Biochemist: A phenylalanine stands among the small glycines and alanines on the strands of our target, a curlin associated repeat-containing protein from Rhizobium. We start from a 90-residue minibinder.

The target sequence is: MSTRTLLFSAAFALVSTAAFAGGNVSVTSQSGNGNVSAIGQVGHGNFAGIGQVGKGNYGQSIQTGRDNISATAQFGKNNQSYTTQAGRDNLSATVQFSHGNYSETTQSGKNNTSVTVQH

The starting binder is: SDDEEEELRAFILRVIAFILEVMDVVLDEEGWKEVKAEKEPFLRELAKLPDSSEVIRRRKRALHELIEGLIDGADEYLEDLEDDDDDDDD

Co-folded model of the target and the binder:
Amino acid sequence: MSTRTLLFSAAFALVSTAAFAGGNVSVTSQSGNGNVSAIGQVGHGNFAGIGQVGKGNYGQSIQTGRDNISATAQFGKNNQSYTTQAGRDNLSATVQFSHGNYSETTQSGKNNTSVTVQH
Amino acid sequence: SDDEEEELRAFILRVIAFILEVMDVVLDEEGWKEVKAEKEPFLRELAKLPDSSEVIRRRKRALHELIEGLIDGADEYLEDLEDDDDDDDD
Repeated sequence: MSTRTLLFSAAFALVSTAAFAGGNVSVTSQSGNGNVSAIGQVGHGNFAGIGQVGKGNYGQSIQTGRDNISATAQFGKNNQSYTTQAGRDNLSATVQFSHGNYSETTQSGKNNTSVTVQH
Repeated sequence: SDDEEEELRAFILRVIAFILEVMDVVLDEEGWKEVKAEKEPFLRELAKLPDSSEVIRRRKRALHELIEGLIDGADEYLEDLEDDDDDDDD
């Protein structure tokens, strides 16, 4: 078992602990220039992560409800992502590469799953 | 079942942590090499998750596509960065 696998498991445990306590969790990571991220969370147990590597990427996640999970990863230049979740137990994961990609995900209800990968 | 759905939800959170780890190390060749090697074990764990319902099977297929797309795209992105850096242009 690699050292990174152990760290990976520890990070997961910390995120799960915060969600169990009834709070919302947001994680943002930006590397490069001019990247912008925005997260809005209303409710309990929601998780939103936005990671950006490159230049001029814009990512937005808005969650209303309970136990919604949103993850956005942008690699490259001028990629745009908008995620809106309203309800419970919805999952959205968006990964964008290269440049100039646009993604908009809207989920309403329960147990909806969206996965978007743009090259 | 509720047990199957709970197991899948726990795995989904692990996939998200994996995405964040990729974002942390994609610019570090040694770290990227280690994270990239985790793809196949991840996919094997995903394949083993119980999936008695079509909803769970659809989510597993989506997660498989996400993991594959993440790694392939990050490799391409890293190659593109090397070309940009060779130009040495600000």

How does the binder meet that ring?

Structural biologist: It surrounds target Phe75 with Met23 from helix 1, Val26 from a loop, and Leu70 and Tyr77 from helix 3. Every structure and binding outcome here comes from computation rather than experiment. Each variant is built on the best design so far, the reference, and compared with it.

Biochemist: What does A17R+A62T do?

Structural biologist: Binder Ala17 in helix 1 touches target Phe8, and Ala62 in helix 3 touches target Val115. Computed binding goes down. Arg17 meets target Phe12 and Thr62 keeps Val115, but the binder shifts, and its Arg59 loses a hydrogen bond to target Thr113. Either larger side chain could be responsible.

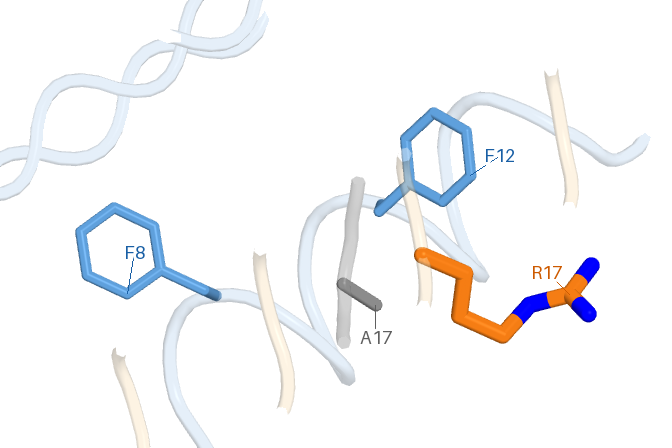
A17R near target Phe8 and Phe12, with the old side chain gray, the new one orange and target residues blue. Each close-up shows one of several predicted models, with close polar atoms joined by dashes; the text goes by what most predictions agree on, which may be fewer bonds.

Biochemist: And V22S?

Structural biologist: Val22, in binder helix 1, only grazes target Phe75. Computed binding goes up, making this the reference. Ser22 brushes target Arg4, while binder Leu13 gains target Phe47 and binder Val55 gains target Asn111. The benefit seems indirect, since the serine itself makes so little contact.

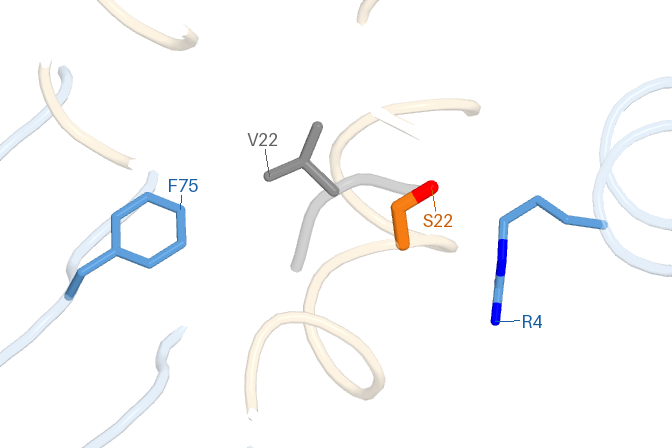
V22S with target Arg4 and Phe75.

Biochemist: What about L70F+D80E, both in helix 3?

Structural biologist: Leu70 rests against target Phe75, and Asp80 has no lasting partner. The pair sends computed binding up and is carried forward. Phe70 stays against Phe75, and Glu80 just reaches target Ser98. One aromatic ring may suit another, though neither substitution is tested alone.

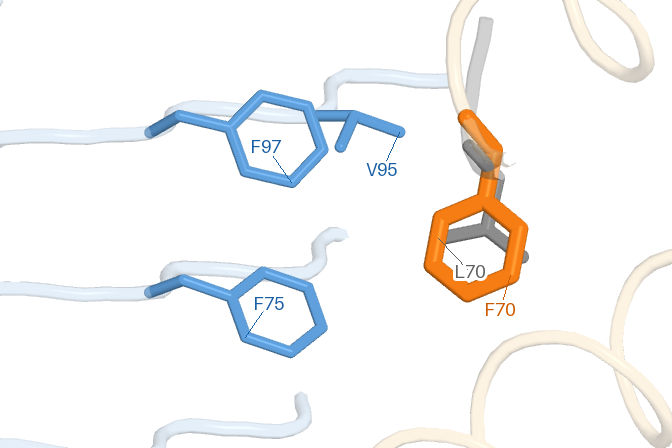
L70F with target Phe75, Val95 and Phe97.

Biochemist: How does S1N fare?

Structural biologist: Ser1, at the binder's amino terminus, makes no steady contact. Computed binding is essentially unchanged, and the reference stays. Asn1 finds no partner either.

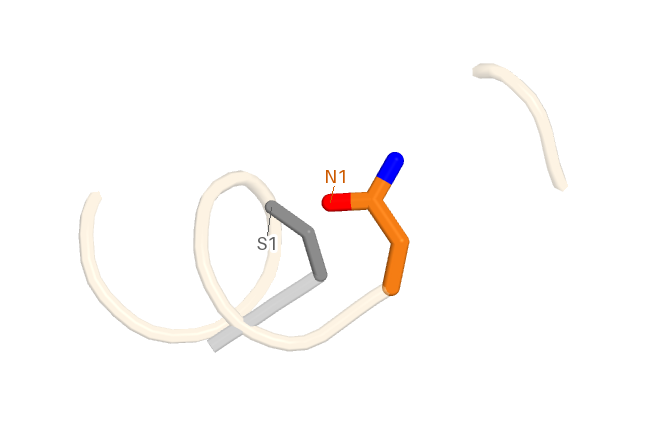
S1N, with no target residue close enough to draw.

Biochemist: What happens with A62V+Y77S?

Structural biologist: Binder Ala62 meets target Val115, while Tyr77 lies across target Phe75, Gly76, Phe97 and Ser98. Computed binding goes down sharply. Val62 keeps its partner, and Ser77 still touches both rings and hydrogen-bonds to the Ser98 backbone. However, the binder moves, and helix 1 loses contacts with target Gly45, Phe47 and Ile69. Added bulk at 62 or the missing ring at 77 might unseat it.

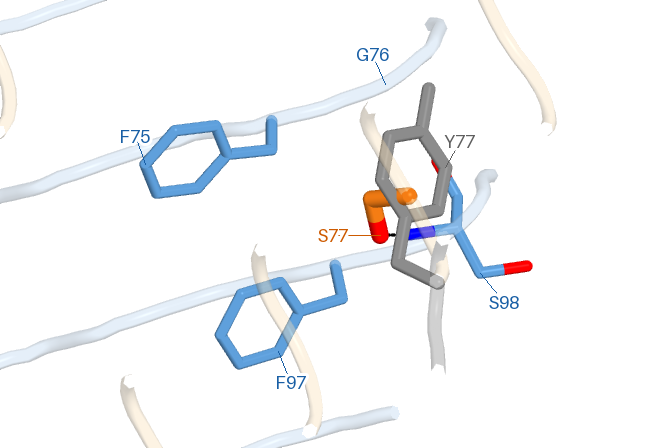
Y77S with target Phe75, Gly76, Phe97 and Ser98.

Biochemist: And I12T+E21G, in helix 1?

Structural biologist: Ile12 contacts target Ile69 and Leu91, and Glu21 skims target Phe8 and Ser9. Here computed binding goes up, and both substitutions join the reference. Thr12 retains Leu91, Gly21 has no stable contact, and binder Glu80 now hydrogen-bonds to target Ser98. Smaller side chains may let the helix settle better, but their effects cannot be separated.

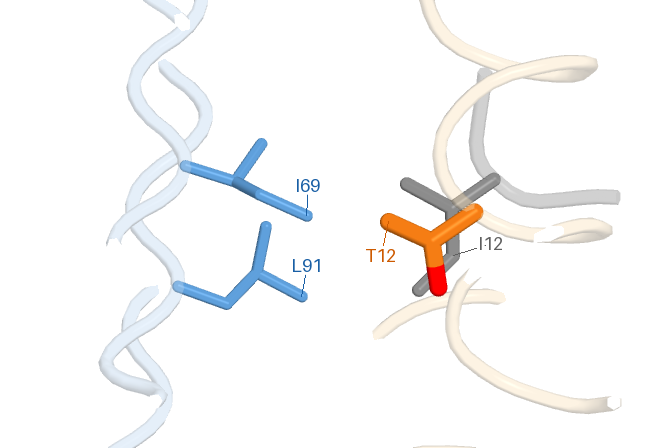
I12T with target Ile69 and Leu91.

Biochemist: What comes of D24G+E38P?

Structural biologist: Asp24, in a binder loop, lightly touches target Ser31, while Glu38 in helix 2 has no regular partner. Computed binding goes a long way down. Gly24 grazes target Leu7, and the Glu80 hydrogen bond disappears. Proline may disrupt the helix, or glycine may loosen the loop.

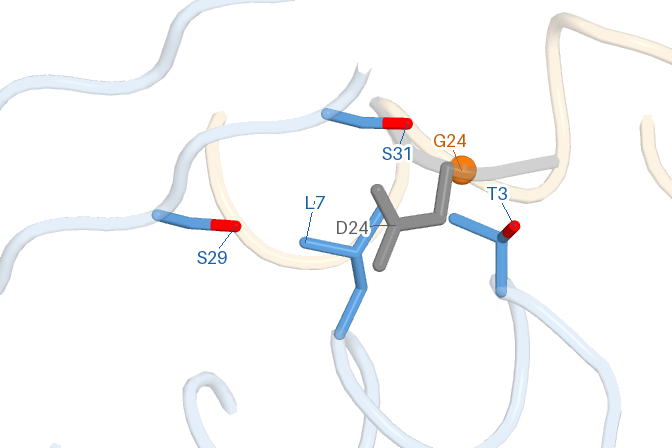
D24G with target Thr3, Leu7, Ser29 and Ser31.

Biochemist: How about M23F+R59Q?

Structural biologist: Binder Met23 nestles among target Gly51 to Val53 and Ala73 to Phe75. Arg59, in helix 3, leans on target Leu91 and hydrogen-bonds to target Thr113 and the backbones of Asp89 and Asn112. Computed binding goes down steeply. Phe23 keeps most of methionine's neighbours, but Gln59 retains only the Thr113 bond. Glutamine is probably too short to replace arginine, although the rigid ring may also fit poorly.

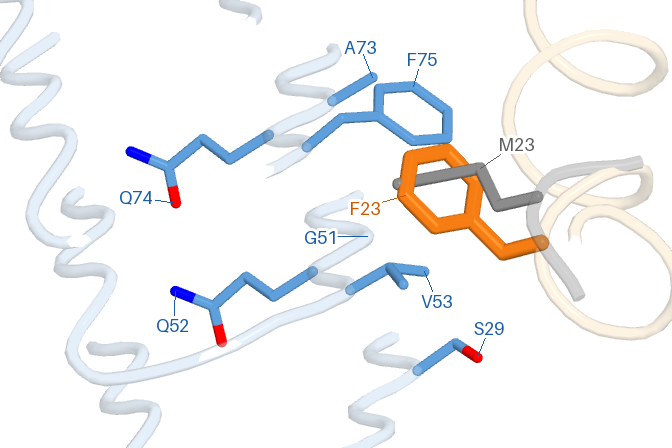
M23F with target Gly51, Gln52, Val53, Ala73, Gln74 and Phe75.

Biochemist: What does L20A+D90Y give?

Structural biologist: Leu20 in helix 1 covers target Gly49, and the binder's terminal Asp90 brushes target Lys77. This takes computed binding far down. Ala20 touches target Phe8 and Phe12 instead, Tyr90 has no steady partner, and binder Ile16 loses target Phe47. Glycine leaves a hollow on a strand, which alanine may be too small to fill.

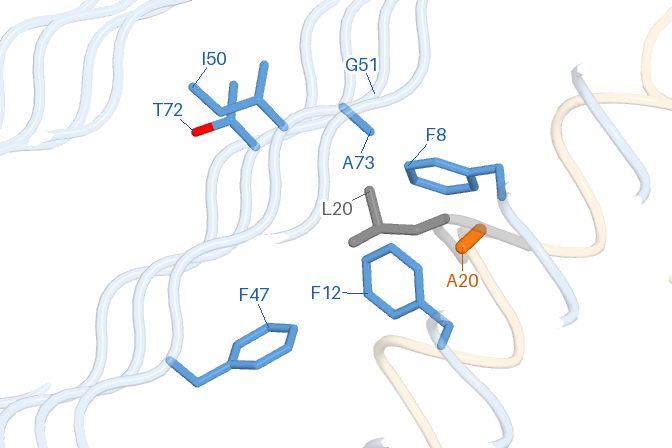
L20A with target Phe8, Phe12, Phe47 and Gly51.

Biochemist: And L20V+Y77V?

Structural biologist: In the reference, Leu20 sits over target Gly49, and Tyr77 against target Phe75, Phe97 and Ser98. Computed binding again goes down heavily. Val20 touches target Val27 and Gly49, and Val77 keeps the rings but loses Ser98. The binder shifts, and its Leu66 leaves target Val115. Valine is shorter and less comfortable in helices, which could matter at either position.

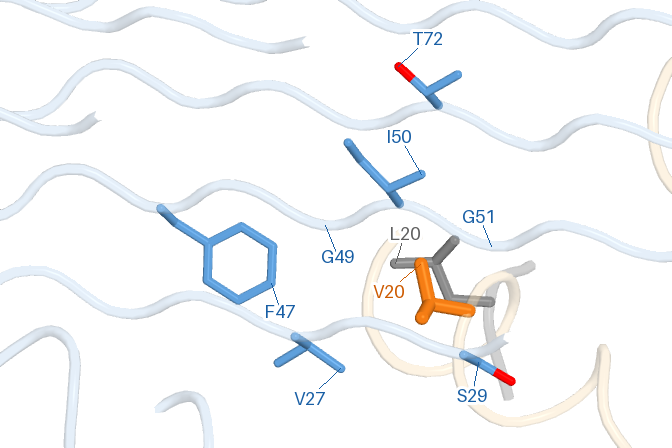
L20V with target Val27, Phe47 and Gly49.

Biochemist: What about L20D+V26H?

Structural biologist: These replace the leucine over target Gly49 and the loop valine against target Phe75. Computed binding goes down by a wide margin. Both contacts vanish, with Asp20 merely skimming target Phe8. A charge is likely unwelcome on this nonpolar patch, though histidine may share the blame.

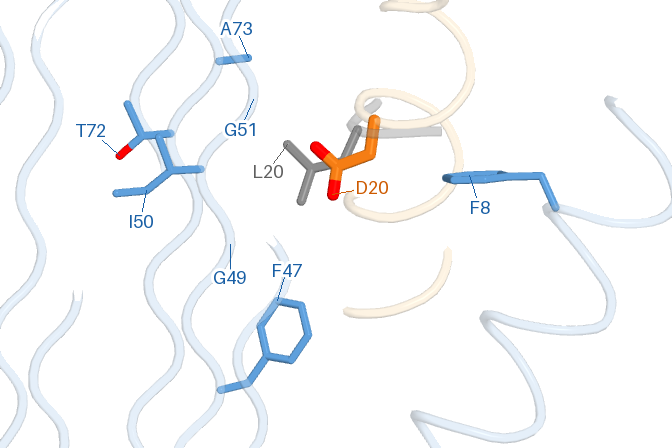
L20D with target Phe8, Phe47 and Gly49.

Biochemist: What is the effect of F18V?

Structural biologist: Phe18, in binder helix 1, has no persistent target contact. Computed binding goes down. Val18 grazes target Phe8, and the contacts do not explain the loss.

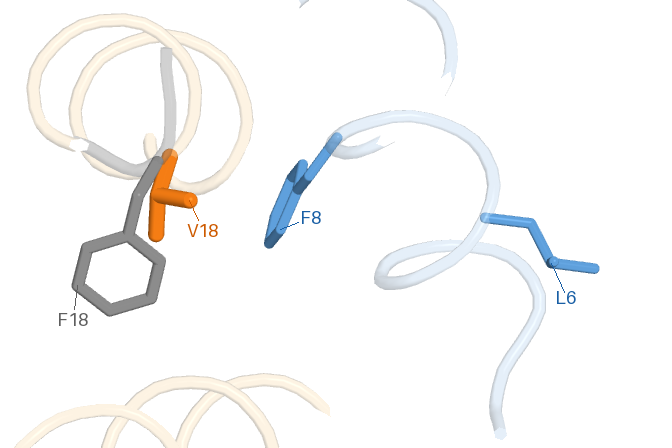
F18V with target Leu6 and Phe8.

Biochemist: How does R9M+E65S compare?

Structural biologist: Arg9 in helix 1 hydrogen-bonds to the backbones of target Gly45 and Asp67 and lies along Asp67 and Ile69. Glu65 in helix 3 has no steady partner. Down goes computed binding, and by a lot. Met9 keeps only Ile69, while Ser65 just reaches target Val117. Methionine's side chain cannot donate those hydrogen bonds, a plausible cause.

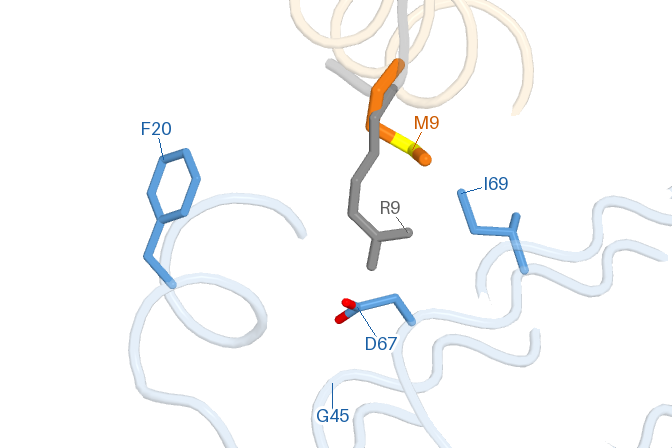
R9M with target Phe20, Gly45, Asp67 and Ile69.

Biochemist: And E38A+Y77E?

Structural biologist: Binder Glu38 lacks a lasting contact, whereas Tyr77 meets target Phe75, Phe97 and Ser98. With this pair, computed binding goes down. Ala38 remains unengaged. Glu77 touches both rings and bonds to the Ser98 backbone, but binder Glu80 loses its bond to that serine. A carboxylate may suit the aromatic neighbours less well than tyrosine does.

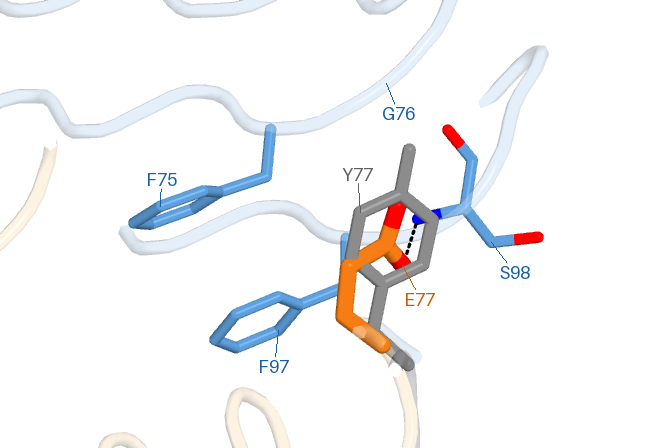
Y77E with target Phe75, Gly76, Phe97 and Ser98.

Biochemist: What happens with R9M+L66M?

Structural biologist: Binder Arg9 holds the backbones of target Gly45 and Asp67, and Leu66 in helix 3 contacts target Ala93 and Val115. Computed binding goes down markedly, a large loss. Met66 preserves its partners, while Met9 again keeps only target Ile69. The repetition points toward the arginine, without isolating it.

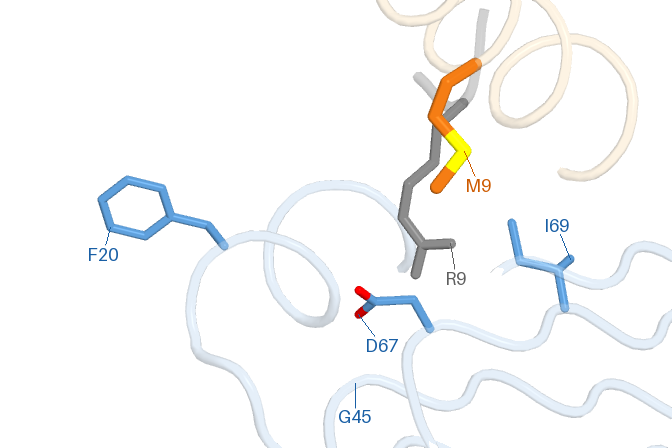
R9M beside target Phe20, Gly45, Asp67 and Ile69.

Biochemist: How about T12M+V55H?

Structural biologist: Binder Thr12 touches target Leu91, and Val55 in helix 3 touches target Asn111. Computed binding goes far down. Met12 keeps Leu91, but His55 scarcely reaches Asn111. Binder Arg9 gains a salt bridge to target Asp89 yet loses its bond to target Gly45, and binder Arg59 releases the Asp89 backbone. Larger neighbours may disturb both arginines.

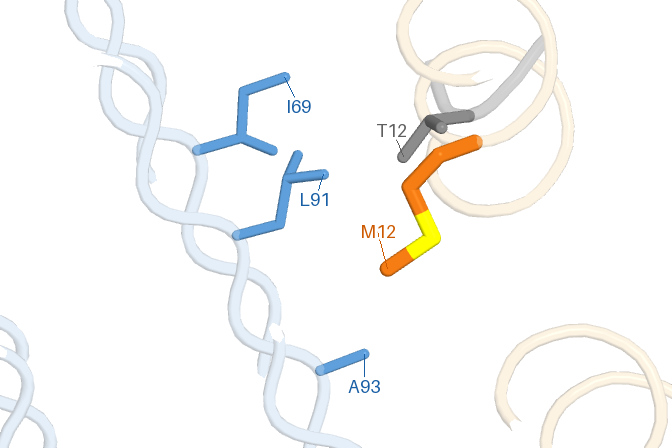
T12M with target Ile69, Leu91 and Ala93.

Biochemist: Which design comes out best overall?

Structural biologist: The one carrying I12T+E21G+V22S+L70F+D80E. Its computed binding is far above that of the start, and its interface is confidently predicted.

Its sequence is: SDDEEEELRAFTLRVIAFILGSMDVVLDEEGWKEVKAEKEPFLRELAKLPDSSEVIRRRKRALHELIEGFIDGADEYLEELEDDDDDDDD

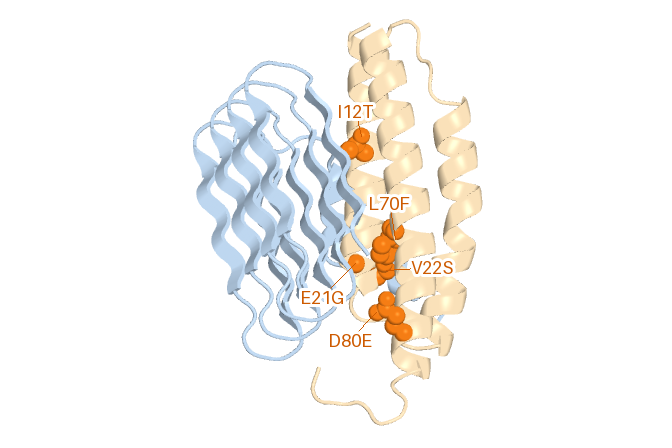
The whole final complex, with the target pale blue, the binder pale orange and side chains that differ from the start as orange spheres.

Biochemist: So what does this target want from a binder?

Structural biologist: The predictions favor nonpolar side chains across its strands: binder Leu13 and Ile16 on target Phe47, Leu20 over target Gly49, Met23 beside target Gly51 and Ala73, and Ala62 and Leu66 on target Val115. Target Phe75 and Phe97 appear to suit aromatic partners, binder Phe70 and Tyr77, with Val26 also against Phe75. Around that core, binder Arg9 and Arg59 supply long hydrogen-bond donors to the target backbone, and Glu80 reaches target Ser98.

They also favor small residues at binder positions 12, 21 and 22, and keeping Phe18 over valine. They disfavor replacing either arginine, shortening or charging positions 20 and 77, enlarging 62, and putting proline in helix 2. Most of these lessons come from paired substitutions, so each position's share remains an inference.